The target is a YopX protein domain-containing protein from Bacteroidota.

Target sequence: MRVKCKYCDVDLTDDLKEVQAPRQLKEVDGEDFIDRGQFFISDGEYYSGTKNQIIINKDDLRNSKNHPDLSRLNGCCGLDGLDGLNKVCVNGHEIGTEKSDCWIAHSIIFDNEKIKIE

Starting minibinder sequence: QNYIPVPLSSLDKLKNKISTREKPGITVSVEKKDGKYFAIIQREGRPPIEKEITKVLLDDNGKYILVYSDDGKERYYVV

The predicted pose of the binder on its target:
Amino acid sequence: MRVKCKYCDVDLTDDLKEVQAPRQLKEVDGEDFIDRGQFFISDGEYYSGTKNQIIINKDDLRNSKNHPDLSRLNGCCGLDGLDGLNKVCVNGHEIGTEKSDCWIAHSIIFDNEKIKIE
Amino acid sequence: QNYIPVPLSSLDKLKNKISTREKPGITVSVEKKDGKYFAIIQREGRPPIEKEITKVLLDDNGKYILVYSDDGKERYYVV
């Protein structure tokens, strides 16, 4: 599965393999939630309010940058992801939320309304 | 949104201000120590974290953006 920007069709990931079992995920503060090369369809348990959203390793995100609205980029040791979508594609279209602060497991959570799957 | 650099001394009027974010209870305050300014970032149930403020911006709504460096990257808190 590959994720693309819905608006401009730029590739946001390489091909990824699905993680089926939640026990394969790491719920450890400051550590990667999911391994590189993988994606997970959220069950909404660890990251509340994200049920059915695609979650990837933050290092698998391609052709992206931080949102230009600095109020979305709050965080102590990274992006806390508490102020809405904080990642955009290289063409400036909103795509998802990075969580990379020291008080949560690290990931990218896509907004399914902003992306498409190929 | 426009961001205008302002002097660090503009933070003197914020030295007792506490910015709190409802859920999950994050507070941010500014302290001046030895001629430097620090953001004190505190999440409920965790030890506070201190970051030296290297730059301050003012946004179009009159809010201050505290800028600090972490691991070679700029980080932000809007107060």

Every structure and every effect of a mutation described here is computed rather than measured.

## Candidate 1: D70Q/Y77D

Per the model, D70Q/Y77D probably impairs recognition of the target severely. In the starting binder, Asp70 only grazes target Cys76 and Cys77, while Tyr77 rests against target Asn74 and Gly75. The candidate cannot be placed reliably on the target. Trading an aromatic ring for a charge near target Asp80 may be costly, but neither mutation is tested alone.

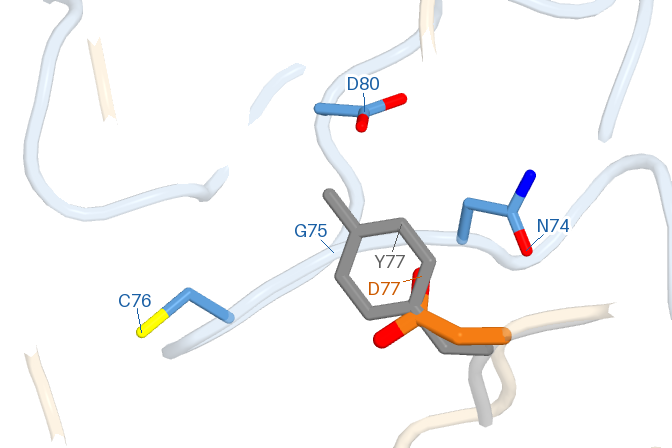
Y77D laid onto the starting pose near target Asn74, Gly75 and Asp80, with the old side chain gray, the new one orange and target residues blue. In every panel, a dashed line is a polar contact in that particular model; a bond that most other predictions lack is treated as absent in the text.

## Candidate 2: Y3F/I41V

Compared with the current lead, still the starting design, Y3F/I41V produces much looser predicted binding. Binder Tyr3 packs against target Leu70 and hydrogen-bonds to its backbone, and binder Ile41, on strand 3, contacts target Cys76 and Trp103. No dependable pose emerges after the changes. Phenylalanine lacks the hydroxyl and valine is one carbon shorter, so two separate contact sites may weaken at once.

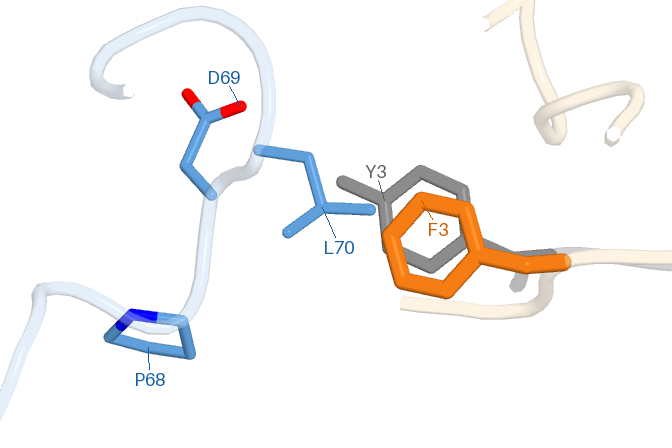
Y3F beside target Pro68, Asp69 and Leu70.

## Candidate 3: R46I/I49M

As far as predicted binding goes, R46I/I49M is about neutral. Replacing binder Arg46 removes a salt bridge to target Asp29 and most of its contact with Trp103. On binder strand 4, Met49 keeps target Cys76 but exchanges Trp103 for Cys102. Either the lost contacts matter little or the flexible methionine compensates. The lead is unchanged.

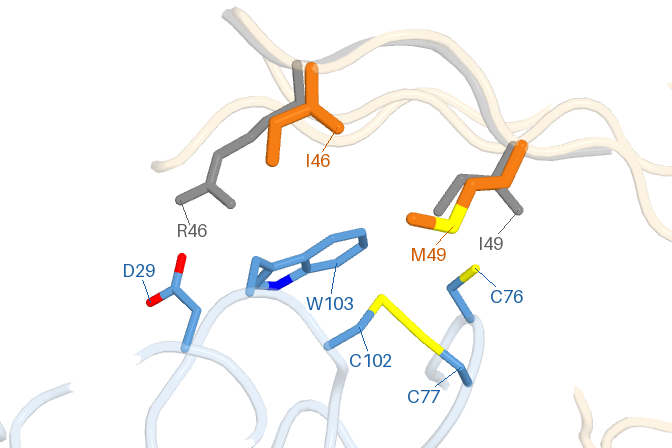
R46I and I49M near target Asp29, Cys76, Cys102 and Trp103.

## Candidate 4: I41F/V79I

Relative to the current lead, the binder carrying I41F/V79I shows a predicted gain in affinity. Binder Phe41 meets target Cys76 and Trp103, as isoleucine does, while position 79 has no lasting contact before or after. Elsewhere, binder Arg43 hydrogen-bonds to the target Trp103 backbone, and binder Ile65 and Arg75 reach target Leu70 and Cys77 respectively, although binder Tyr68 lets go of Cys76. The larger ring plausibly fills this nonpolar patch better, but its share is not isolated. Both mutations are carried forward.

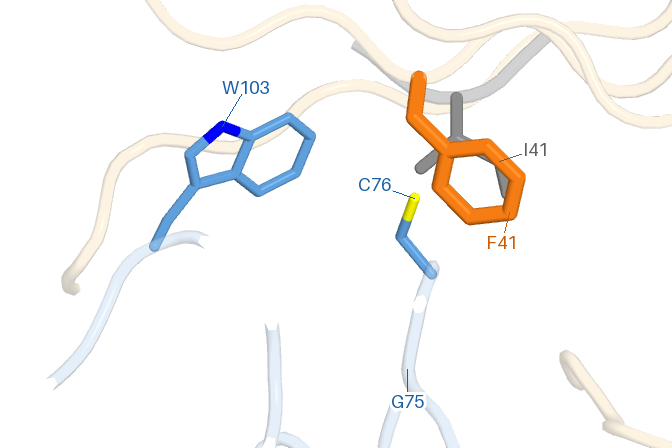
I41F beside target Gly75, Cys76 and Trp103.

## Candidate 5: I26K/R43L

With I26K/R43L, the binder is predicted to hold the target less tightly. Both binder positions still touch target Trp103, and Lys26 adds a salt bridge to target Asp80. However, Leu43 lacks the arginine's salt bridge to target Asp29 and hydrogen bond to the Trp103 backbone, and binder Arg21 loses its own pairing with Asp80. The new lysine may simply displace an existing partner.

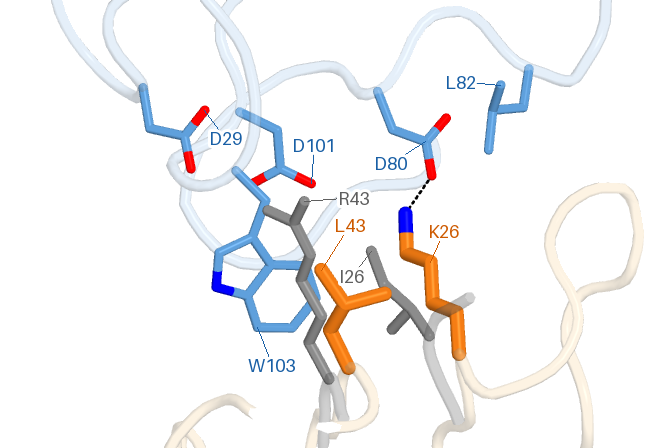
I26K and R43L near target Asp29, Asp80 and Trp103.

## Candidate 6: R21G/K23R

The model suggests that R21G/K23R weakens recognition of the target. Arg21, on binder strand 1, forms salt bridges with target Asp80 and Asp83 and lies against Leu82; glycine does none of this. Binder Arg23 takes over both salt bridges, where the lysine only brushes Leu82. Relocating the charge apparently does not make up for the lost packing, and glycine may also loosen the strand.

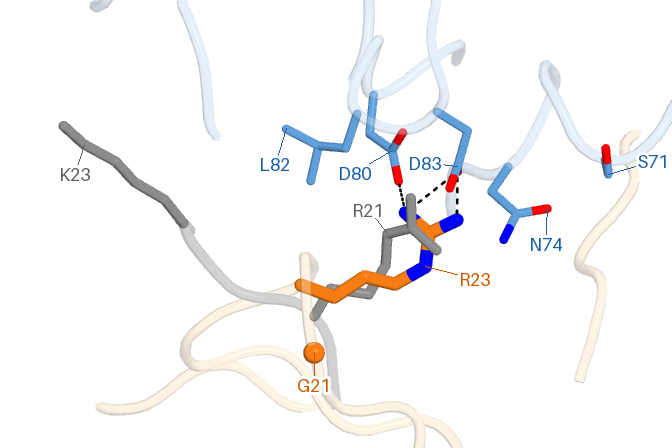
R21G and K23R near target Asp80, Leu82 and Asp83, with the old binder laid onto the new pose.

## Candidate 7: F41M/Y76Q

Set against the current lead, F41M/Y76Q gives looser modelled binding. Binder Met41 keeps target Cys76 but loses Trp103. On binder strand 7, Tyr76 spans target Leu70 and Leu73, whereas glutamine reaches only Leu70. Each mutation removes a ring from a hydrophobic surface, so either could account for the decline.

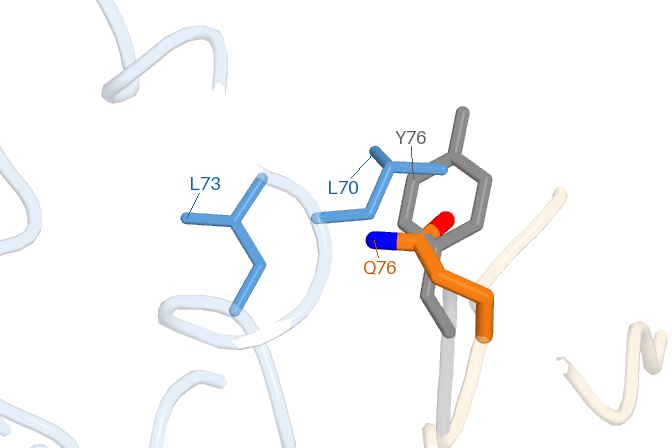
Y76Q beside target Leu70 and Leu73.

## Candidate 8: Y68A/V78A

For predicted binding, Y68A/V78A is detrimental. Binder Ala68 cannot reproduce the tyrosine's hydrogen bond to the target Gly75 backbone, and binder Arg21 slips off target Leu82. Binder Ala78 retains the valine's contact with target Ser71 and its main-chain hydrogen bond to Asn74. This points toward position 68, though a cost from shrinking position 78 cannot be excluded.

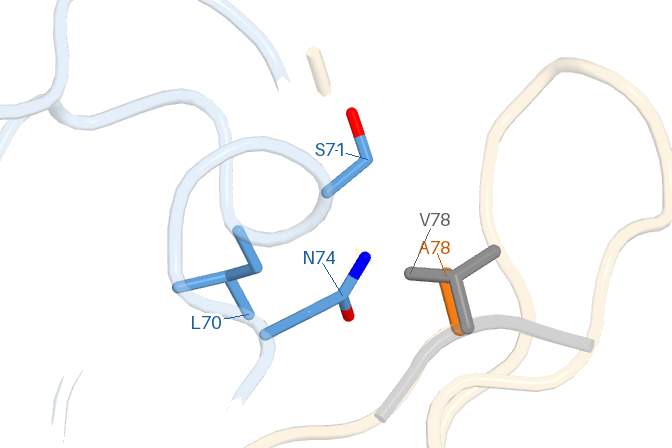
V78A near target Leu70, Ser71 and Asn74.

## Candidate 9: Y3D/Q42T

The binder carrying Y3D/Q42T shows a predicted loss of affinity relative to the current lead. Binder Asp3 hardly reaches target Leu70 and loses the hydrogen bond, and neighboring binder Tyr76 loses target Leu73. Binder Thr42 adds only a glancing contact with target Trp103. A short, charged side chain seems poorly suited to covering a leucine, especially next to acidic target Asp69.

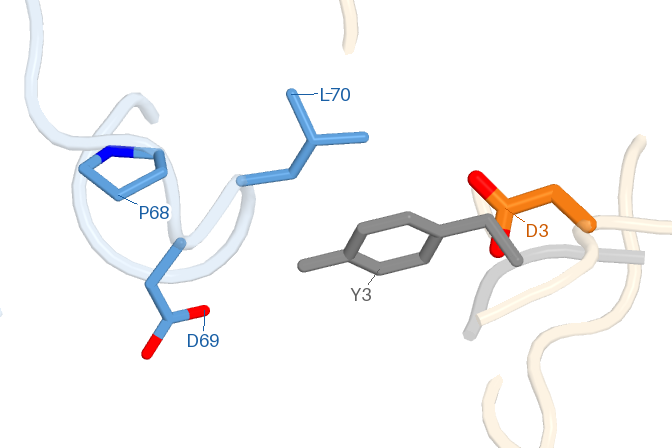
Y3D beside target Pro68, Asp69 and Leu70.

## Candidate 10: K23P/I65Q

With K23P/I65Q, the modelled binder appears to bind less tightly. Binder position 23 just skims target Leu82 as either lysine or proline. On binder strand 6, Ile65 sits against target Leu70, but polar Gln65 makes only faint contact with Leu70 and Ser71. Reduced hydrophobic packing is a likely cause, although proline may also alter its loop, and binder Arg21 loses its salt bridge to target Asp80.

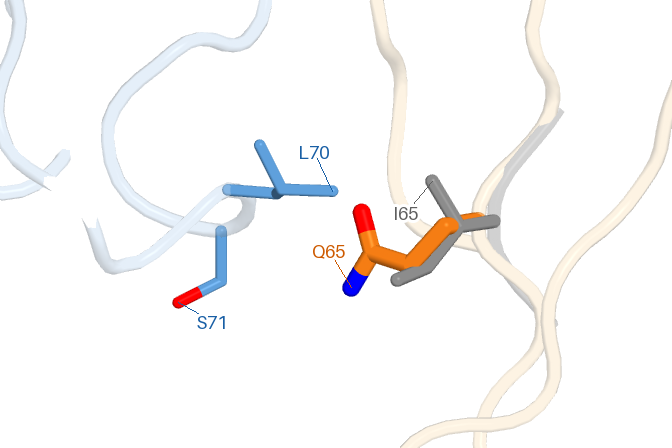
I65Q near target Leu70 and Ser71.

## Candidate 11: V78T

According to the model, V78T probably enhances recognition of the target. Like valine, binder Thr78 touches target Ser71 and hydrogen-bonds through its backbone to Asn74, so the contacts do not explain the gain. Threonine keeps the branched shape that suits a strand, and its hydroxyl may be better matched to these polar neighbors. V78T joins the lead.

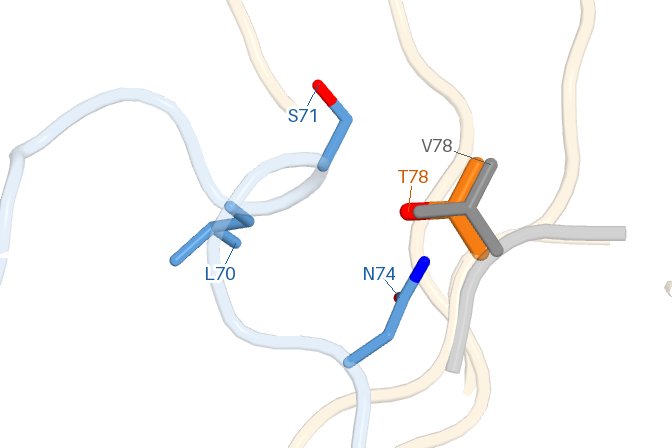
V78T near target Leu70, Ser71 and Asn74.

## Candidate 12: R43K/Y77Q

Compared with the current lead, R43K/Y77Q produces roughly equivalent predicted binding. Binder Lys43 stays on target Trp103 but gives up the salt bridge to Asp29. Binder Gln77 keeps target Asn74 and swaps packing against Gly75 for a hydrogen bond to its backbone. Binder Tyr76 and Thr78 gain hydrogen bonds to target Gly75 and Asn74 respectively, while Thr78 leaves Ser71. Gains and losses may cancel, and neither mutation is kept.

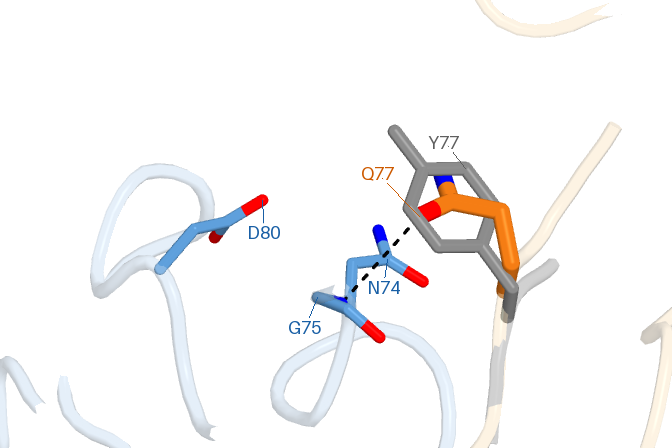
Y77Q near target Asn74, Gly75 and Asp80.

## Candidate 13: P24L/R43K

In terms of computed binding, P24L/R43K is beneficial. In the current lead, the binder's loop residue Pro24 has no persistent contact, whereas Leu24 settles against target Asp80 and Leu82. Binder Lys43 again keeps target Trp103 without the Asp29 salt bridge, and binder Phe41 picks up target Gly75 as binder Tyr77 releases it. Because R43K also appears in a neutral candidate, the leucine's added packing is the likelier contributor, though it is not tested alone. Both mutations enter the lead.

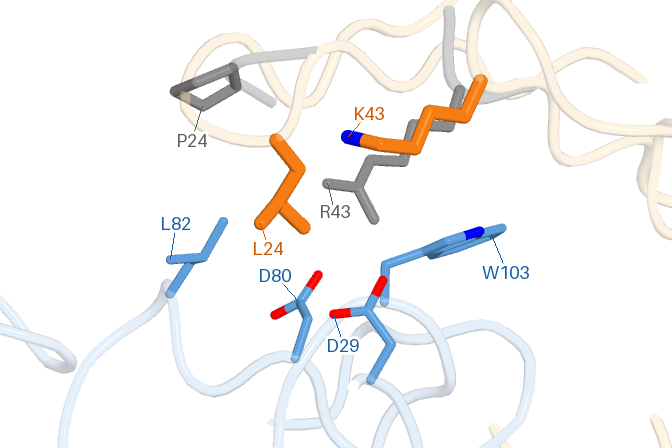
P24L and R43K near target Asp29, Asp80, Leu82 and Trp103.

## Candidate 14: D59K/Y68I

Against the current lead, the binder carrying D59K/Y68I shows a large predicted loss of affinity. Binder Lys59 forms a salt bridge with target Asp69 and a hydrogen bond to Ser71, where the aspartate has no stable contact. Binder Ile68 touches target Cys76 but forfeits the hydrogen bond to Gly75, and binder Phe41 loses Gly75 too. Together with the alanine result, this suggests that Tyr68 matters more than the new polar contacts, though both of its replacements come with a second mutation.

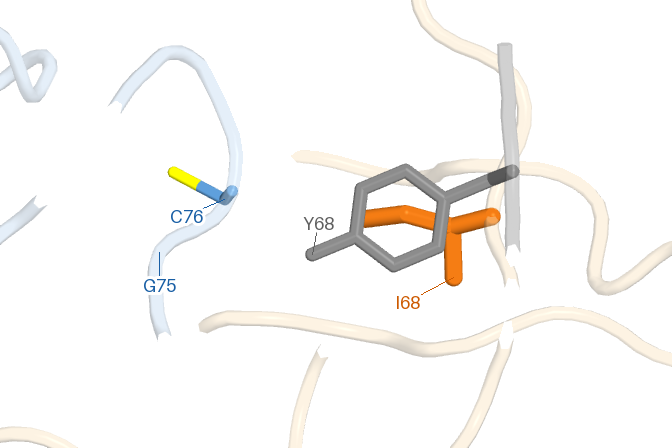
Y68I beside target Gly75 and Cys76.

## Candidate 15: Y3I

With Y3I, the binder is expected to bind less tightly. Binder Ile3 loses both the packing against target Leu70 and the hydrogen bond to its backbone. This single mutation shows that a hydrophobic side chain is not enough here. Tyrosine's reach and hydroxyl probably both count, consistent with the phenylalanine and aspartate candidates.

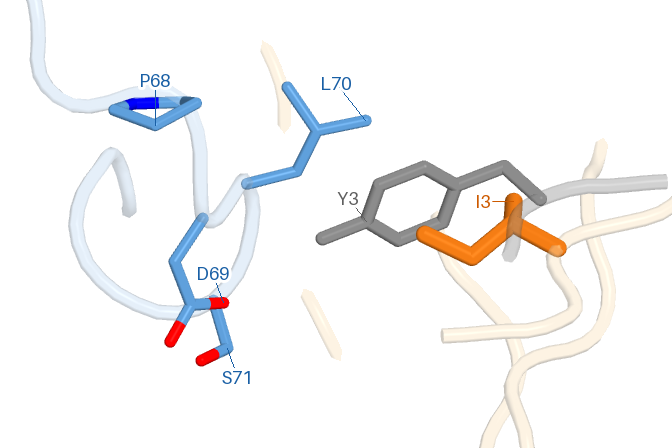
Y3I near target Asp69, Leu70 and Ser71.

## Candidate 16: K23A

Per the model, K23A probably leaves recognition of the target intact. Binder Ala23 contacts target Leu82 just as the lysine does in the current lead. The contact likely comes from atoms near the backbone, with the charged tip contributing little. The lead keeps Lys23.

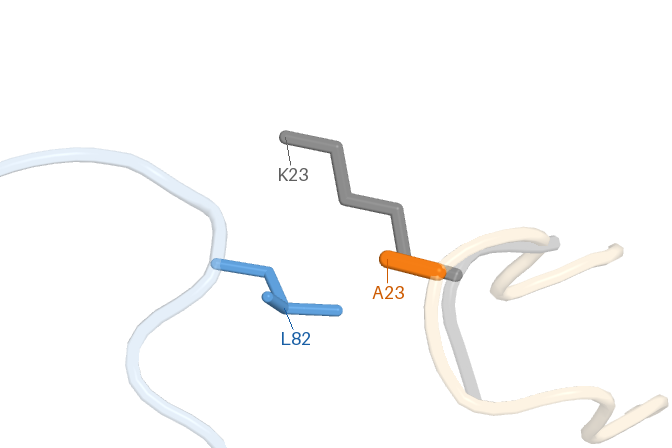
K23A beside target Leu82.

## Candidate 17: K63R/Y77Q

Compared with the current lead, K63R/Y77Q produces looser predicted binding. Binder Arg63 brushes target Ser71, which the lysine does not steadily contact, and binder Gln77 again keeps Asn74 and hydrogen-bonds to the Gly75 backbone. Elsewhere, binder Leu24 loses target Asp80 and binder Lys51 loses Cys76. Since Y77Q is tolerated in candidate 12, the cause could be K63R or the changed background.

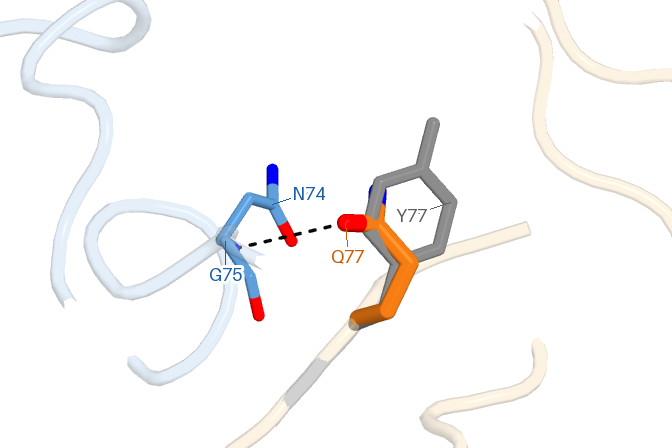
Y77Q beside target Asn74 and Gly75.

## What the predictions favor

The best design is candidate 13, which carries P24L/I41F/R43K/V78T/V79I. It has a confidently modelled interface and is predicted to bind far better than the start.

Final sequence: QNYIPVPLSSLDKLKNKISTREKLGITVSVEKKDGKYFAIFQKEGRPPIEKEITKVLLDDNGKYILVYSDDGKERYYTI

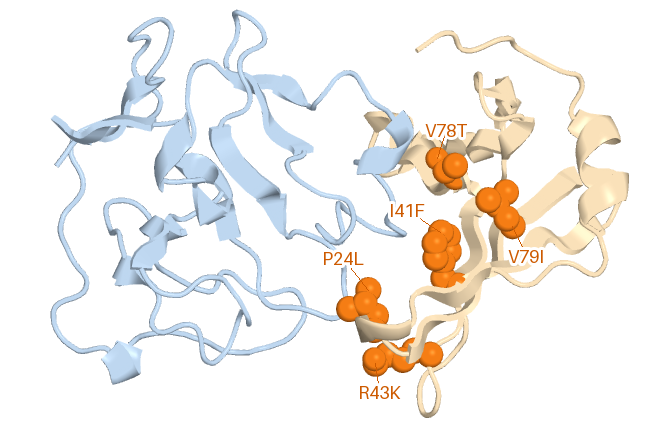
The final complex, with the target pale blue, the binder pale orange and the side chains that differ from the start as orange spheres.

The predictions favor hydrophobic cover for target Leu70 and Leu73, supplied by binder Tyr3, Ile65 and Tyr76. Tyr3 has the most direct support, and also hydrogen-bonds to the Leu70 backbone. Beside these, binder Thr78 suits polar target Ser71 and Asn74 better than valine does.

Around target Gly75, Cys76 and Trp103, the favored binder has an aromatic ring at 41, nonpolar side chains at 26 and 49, and Tyr68 hydrogen-bonding to the Gly75 backbone. At target Asp80, Leu82 and Asp83, it combines the positive charge of Arg21 with packing from Leu24. Binder position 23 tolerates alanine, and salt bridges from binder position 43 or 46 to target Asp29 appear individually dispensable.

The changes to avoid are replacing binder Tyr3 or Tyr68, removing Arg21, shrinking position 41, and putting polar residues at 65 or 76, with the caution that most of this evidence comes from paired mutations. In these predictions, a new salt bridge does not make up for losing established packing and hydrogen bonds to the target's backbone.